# Nanobody variants against a methylated-DNA methyltransferase domain

The target is a methylated-DNA-[protein]-cysteine S-methyltransferase DNA binding domain-containing protein from Actinomycetes.

Target sequence: MSDRIDPELYAEHVLSCVEQVPRGRVTTYGAIAEVVGAHLGGGGPRQVGSIMASYGGPVPWWRVVRADGSLPASHHDEARQAYLEEGTPLRPSGSVDIRKAFWRPPEIG

Starting nanobody, numbered sequentially along the chain: QVQLQESGGGLVQPGGSLRLSCAASGSISTAFYSGWYRQPPGKQREWVATIFSSGRINYADSVKGRFAISRDNAKNTVYLQMNDLKPEDTAVYYCNALLRGRWSWGQGTQVTVSS

Predicted complex (target, then binder):
């Protein structure tokens, strides 16, 4: 039906948002979903995650984390190397220290 | 609506070079990103290289230092210069673009690196 968000347009906004996250900073799947959802009227963190899994290779995907500072499974060593190179604040557990590292995406439109 | 057509694939010996071209039917310079993926035999498609509308470039680790992406805005063409080719670079190479909410993919060009 025509009521659902165009998935390709949603993906474009998600990836554009990730591209803007500065070195040494991170944002969350939820924060991206809020900004893109406010602009497009829908979507959510699960859709952001799906887009990152499918199309996130070209963007700084390690700069997008869960609310607790963790990544989805499977990319931890590569992401950790990037965090060390970029100076991203980490907790002793190795997860990102969100309180220190969080970057809020700017509003769209 | 942008149509993409790859060319430049072929058979090459290890250590050799190829240049892939991706011709677009319309303007590609403002695409959020455009670039290259590849699908090795029996494997999932994997990302290779991207150029963004800003001109920023990124590469998969496996090709850094060997491959170079570029864009000619006047010709609406994206290039992938592939140097020091290895057997593991054997794949169908696809160009793609994300422009104003629409994904476009080419039909692919075969690159085979073999003695």
């Amino acid at each position: 039906m025509s009521d659902r968000i165009d998935p390709e347009l949603y993906a474009e906004h998600v990836l554009s948002c990730v591209e803007q996250v500065p070195r040494g900073r991170v944002t969350t799947y939820g924060a991206i979903a809020e900004v893109v959802g406010a602009h497009l009227g829908g979507g959510g963190p699960r859709q952001v995650g799906s887009i990152m899994a499918s199309y996130g290779g070209p963007v700084p995907w390690w700069r997008v984390v869960r609310a607790d500072g963790s990544l989805p499974a499977s990319h931890h060593d590569e992401a950790r190397q990037a965090y060390l190179e970029e100076g991203t604040p980490l907790r002793p557990s190795g997860s990102v220290d969100i309180r220190k590292a969080f970057w809020r995406p700017p509003e769209i439109g | 609506q942008v149509q993409l057509q790859e060319s430049g694939g072929g058979l090459v010996q290890p250590g050799g070079s190829l240049r892939l071209s991706c011709a677009a039917s319309g303007s590609i310079s403002t695409a959020f990103y455009s670039g290259w993926y590849r699908q090795p035999p029996g494997k999932q498609r994997e990302w290779v290289a991207t150029i963004f509308s800003s001109g920023r470039i990124n590469y998969a680790d496996s090709v850094k230092g060997r491959f170079a992406i570029s864009r000619d805005n006047a010709k609406n063409t994206v290039y992938l210069q592939m140097n020091d080719l290895k057997p593991e670079d054997t794949a169908v190479y696809y160009c793609n673009a994300l422009l104003r909410g629409r994904w476009s993919w080419g039909q692919g060009t075969q690159v085979t690196v073999s003695s």

All structures and effects described here come from computation, and none has been measured experimentally.

## Design 1: W103F

Trp103, in the nanobody's CDR3, lies against the target's Glu8, Leu15 and Tyr55, and its backbone hydrogen-bonds to Glu8. With phenylalanine here, predicted affinity is higher, and the mutation is carried forward.

Phe103 keeps the hydrogen bond and the packing on Glu8 and Tyr55, but trades Leu15 for Ala11. The smaller ring may sit more comfortably against this helical surface.

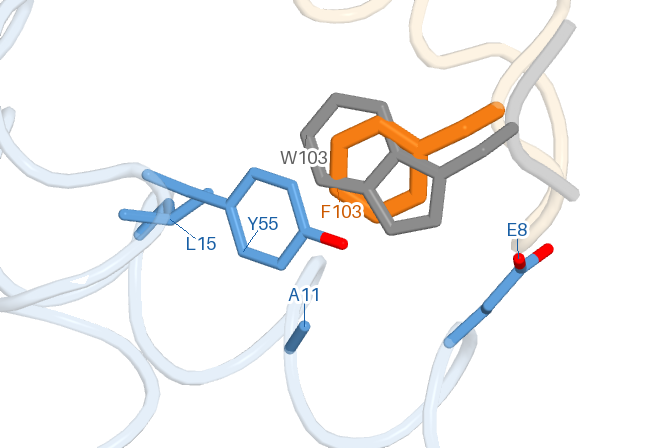
W103F, with the old side chain in gray, the new one in orange, and target residues Glu8, Ala11, Leu15 and Tyr55 in blue. Throughout, dashed lines are the polar contacts of just the one model drawn; the text counts only contacts that most of the models share.

## Design 2: R102Y

The neighboring CDR3 residue, Arg102, forms a salt bridge with the target's Asp6. Tyrosine gives a far lower predicted affinity than the best design so far, so arginine stays.

The variant cannot be placed reliably on the target. Losing a positive charge beside an acidic stretch is a plausible cause.

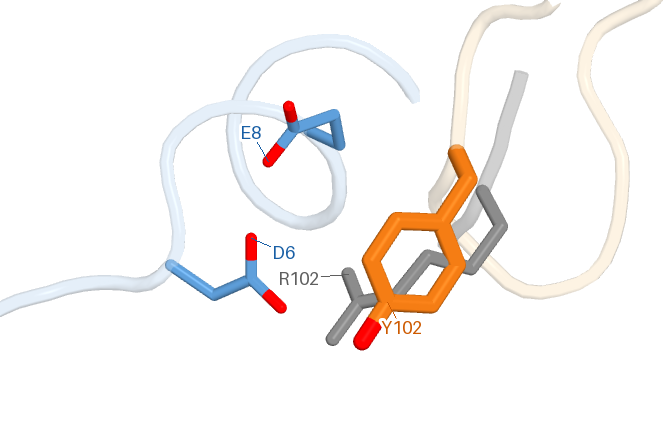
R102Y beside the target's Asp6 and Glu8.

## Design 3: I57L

Ile57, in CDR2, makes no consistent contact with the target. Swapping it for leucine makes predicted affinity far higher, and the best design so far now carries W103F and I57L.

Leu57 has no consistent contact either. Next door, however, the nanobody's Arg56 gains a hydrogen bond to the backbone of target Pro58, while Phe32 in CDR1 loses its packing on target Glu12. Moving the side chain's branch point may let CDR2 settle differently, though the contacts do not fully explain so large a gain.

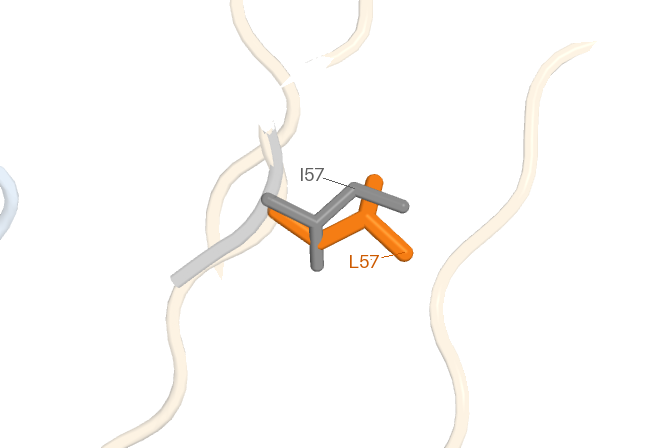
I57L, with no target residue near enough to be drawn.

## Design 4: F32Y

Phe32 rests on Leu15, Ser16 and Glu19 of a target helix, and tyrosine adds a hydroxyl to its ring. Predicted affinity comes out far lower, and phenylalanine is retained.

Tyr32 still covers Leu15 and Ser16 and hydrogen-bonds to the Leu15 backbone, but leaves Glu19. Elsewhere, the nanobody's Tyr33 picks up target Pro58, while its Phe52 loses target Val59 and its Arg56 loses the bond to Pro58. Making room for the hydroxyl seems to shift the interface at CDR2's expense.

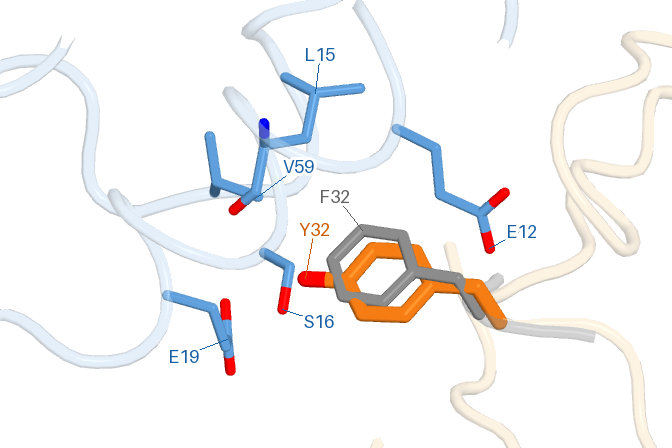
F32Y among target residues Glu12, Leu15, Ser16, Glu19 and Val59.

## Design 5: R102E

In the best design so far, the nanobody's Arg102 only grazes target Glu8. Reversing its charge with glutamate leaves predicted affinity far lower, and the mutation is dropped.

Glu102 brushes the target's Glu8 and Glu12, where repulsion is likely. Together with the tyrosine result, this suggests that a positive charge helps here even with little direct contact.

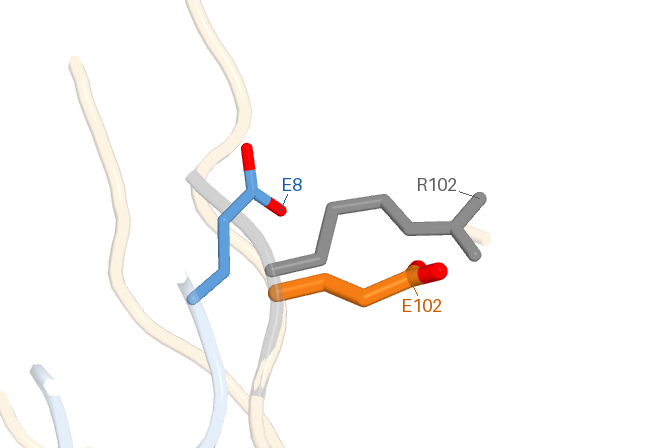
R102E next to the target's Glu8.

## Design 6: F32P

Proline replaces Phe32, the CDR1 ring lying on target Leu15, Ser16 and Glu19. The design has a much lower predicted affinity and is set aside.

No dependable binding geometry emerges. Proline removes the aromatic surface and constrains the backbone, and either could be responsible.

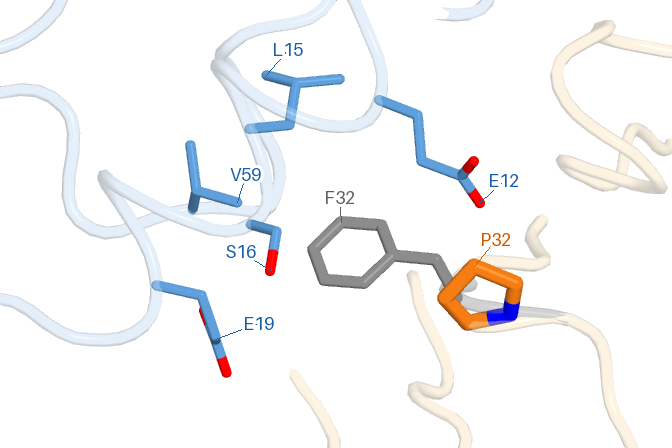
F32P laid onto the earlier design's pose, with target Glu12, Leu15, Ser16, Glu19 and Val59.

## Design 7: R56Y

Arg56 in CDR2 makes a salt bridge with target Glu19 as well as its hydrogen bond to the Pro58 backbone. Predicted affinity is far lower with tyrosine, so arginine remains.

Tyr56 finds no lasting partner, although the nanobody's Tyr33 comes to rest on Pro58. A neutral, rigid ring presumably cannot reproduce arginine's charge and flexible reach.

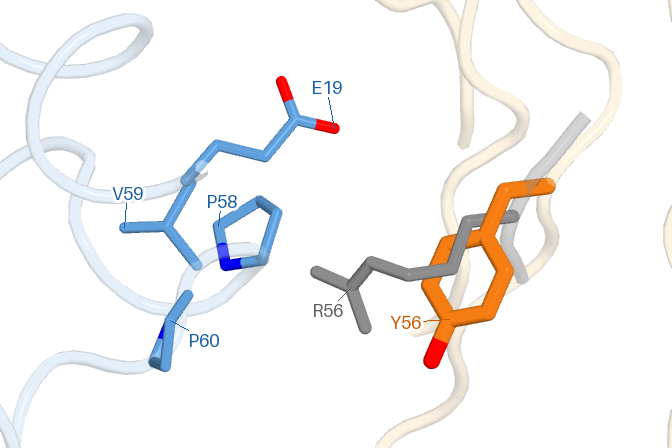
R56Y with the target's Glu19, Pro58, Val59 and Pro60.

## Design 8: R56N

Here the same arginine, which links target Glu19 and Pro58, becomes asparagine. This gives a far lower predicted affinity than the best design so far and is not kept.

Asn56 makes only glancing contact with Glu19. Polarity alone appears insufficient when the side chain is short and uncharged.

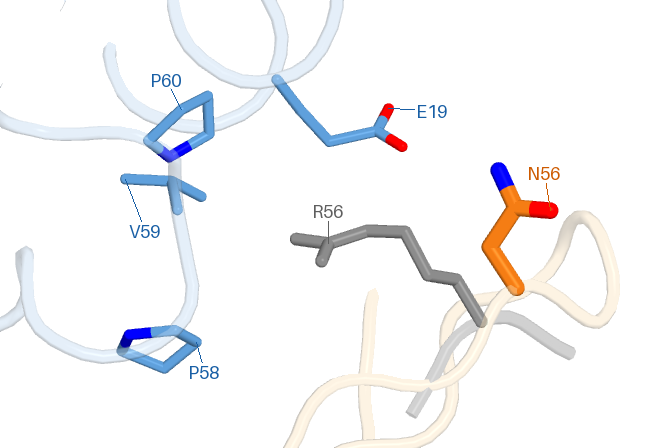
R56N shown with target residues Glu19, Pro58, Val59 and Pro60.

## Design 9: L98F

Leu98 in CDR3 sits against the target's Glu12. Enlarging it to phenylalanine lowers predicted affinity sharply, and leucine stays.

The modelled complex is too uncertain for its contacts to be read. The ring may simply be too bulky for the space against the helix.

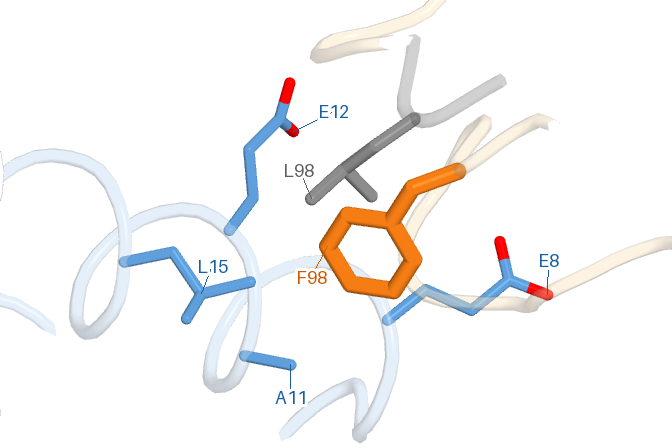
L98F near the target's Glu8, Ala11, Glu12 and Leu15.

## Design 10: F32N

Asparagine puts a small polar group where the nanobody's Phe32 meets target Leu15, Ser16 and Glu19. Predicted affinity is much lower, and the mutation is discarded.

This variant also lacks a reliable placement. Taken with tyrosine and proline, it suggests that the site prefers a large nonpolar ring with no added hydroxyl.

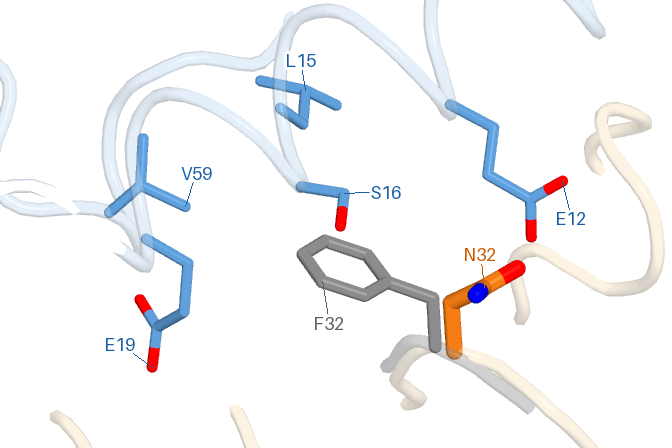
F32N superimposed on the earlier design's pose, beside target Glu12, Leu15, Ser16, Glu19 and Val59.

## Design 11: R56S

Serine takes the place of Arg56, the CDR2 partner of target Glu19 and Pro58. The result is a far lower predicted affinity, leaving the best design so far unchanged.

Ser56 holds no consistent contact, and the nanobody's Tyr33 again settles on Pro58. Tyrosine, asparagine and serine all give up both the salt bridge and the hydrogen bond, which is probably their shared problem.

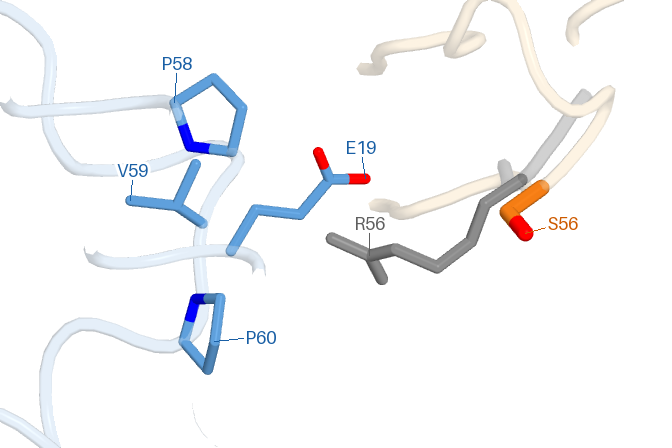
R56S alongside the target's Glu19, Pro58, Val59 and Pro60.

## Design 12: G101H

Gly101 in CDR3 uses its backbone to hydrogen-bond to the target's Leu9 backbone and to Glu12. With histidine, predicted affinity is far lower, so glycine is kept.

His101 lies against Leu9 and Glu12 and hydrogen-bonds to Glu12, but the backbone bond to Leu9 is gone. A side chain probably stops the loop from approaching the helix as closely.

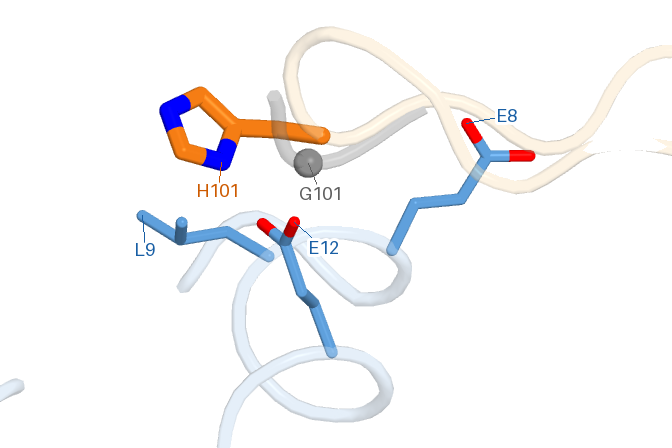
G101H with target residues Glu8, Leu9 and Glu12.

## Design 13: G101M

Methionine adds a flexible, nonpolar side chain at Gly101, where the nanobody's backbone bonds to target Leu9 and Glu12. Predicted affinity again ends up much lower, and the mutation is not adopted.

There is no trustworthy pose to inspect, but the result fits a space too tight even for a pliable side chain.

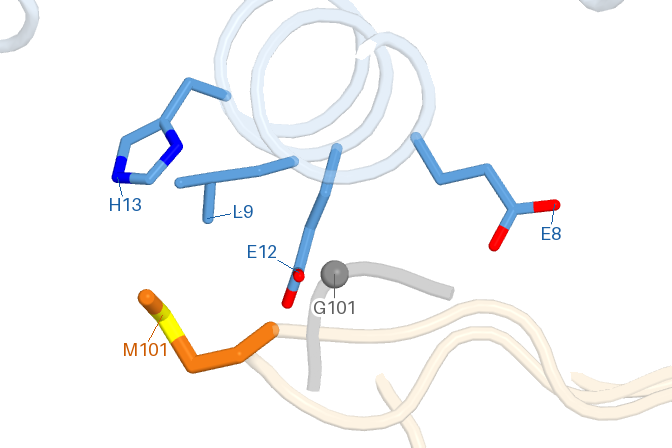
G101M beside the target's Glu8, Leu9, Glu12 and His13.

## Design 14: G101F

The same glycine, bonded to target Leu9 and Glu12, now becomes phenylalanine. Against the best design so far, predicted affinity is far lower, and glycine remains.

Phe101 leans on both residues and keeps the backbone bond to Glu12, while the nanobody's Tyr33 gains contact with target Pro58. As with histidine, the bond to Leu9 disappears, and the added packing apparently cannot make up for it.

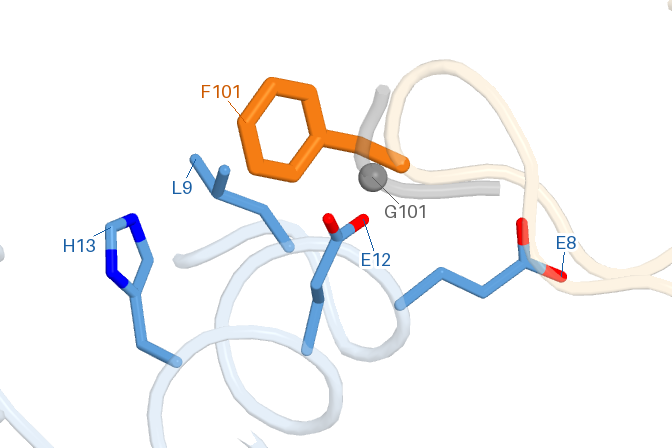
G101F near target residues Glu8, Leu9, Glu12 and His13.

## Design 15: S34T

Ser34 in CDR1 has no persistent contact with the target. Threonine leaves predicted affinity about the same and is not carried forward.

Thr34 does not engage the target either, so its extra methyl group seems to be tolerated without contributing.

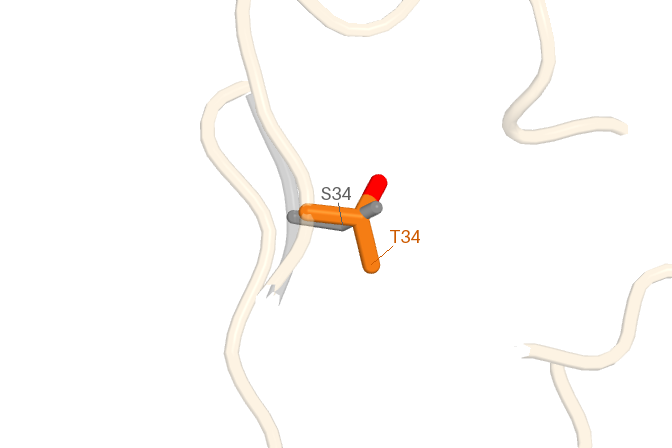
S34T, with no target residue close enough to appear.

## Design 16: R100N

Arg100 in CDR3 just skims the target's Glu12. Predicted affinity is essentially unchanged with asparagine, and arginine stays.

Asn100 touches Glu12 just as lightly. Charge appears to matter much less here than at the nanobody's position 102, a difference these faint contacts do not explain.

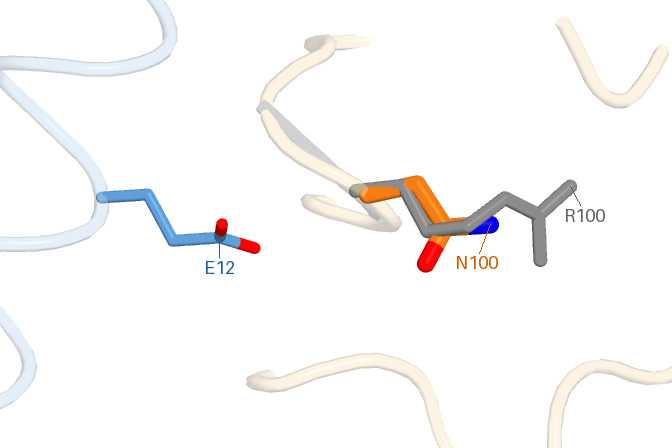
R100N next to the target's Glu12.

## The best design: W103F with I57L

Design 3 is the best overall, with a far higher predicted affinity than the starting nanobody and an interface modelled with moderate confidence.

Final sequence: QVQLQESGGGLVQPGGSLRLSCAASGSISTAFYSGWYRQPPGKQREWVATIFSSGRLNYADSVKGRFAISRDNAKNTVYLQMNDLKPEDTAVYYCNALLRGRFSWGQGTQVTVSS

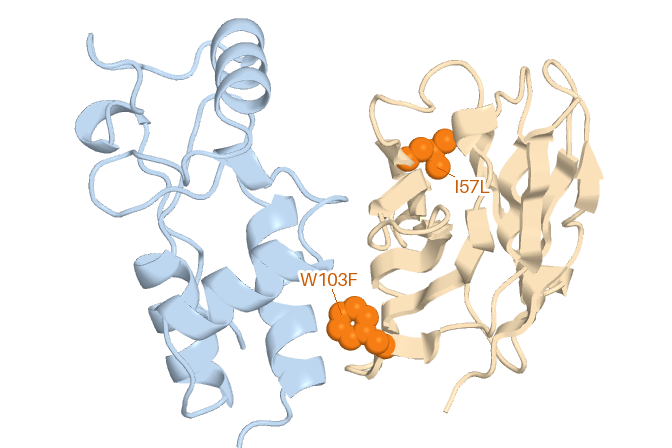
The whole final complex, with the target in pale blue, the nanobody in pale orange, and the mutated side chains Leu57 and Phe103 as orange spheres.

## What this target wants from a binder

Along the target helix spanning Glu8 to Glu19, the predictions favor a close fit with side chains of the right size. In the binder, that means phenylalanine at 32, leucine at 98, phenylalanine over tryptophan at 103, and glycine at 101, whose backbone bonds to target Leu9 and Glu12.

At the target loop around Pro58, the favored design packs with its Trp47, Thr50 and Phe52 and hydrogen-bonds through its Asn58, although none of these is varied here. The predictions also favor arginine at binder position 56, linking that loop to target Glu19, and at 102, near the acidic start of the helix. Leucine is preferred to isoleucine at binder position 57, probably through an indirect effect.

The changes to avoid in the binder, on these predictions, are a bulky side chain at 101, a phenyl ring at 98, a polar group or proline at 32, and the loss of arginine at 56 or 102. Positions 34 and 100 tolerate the mutations tried, with no predicted gain.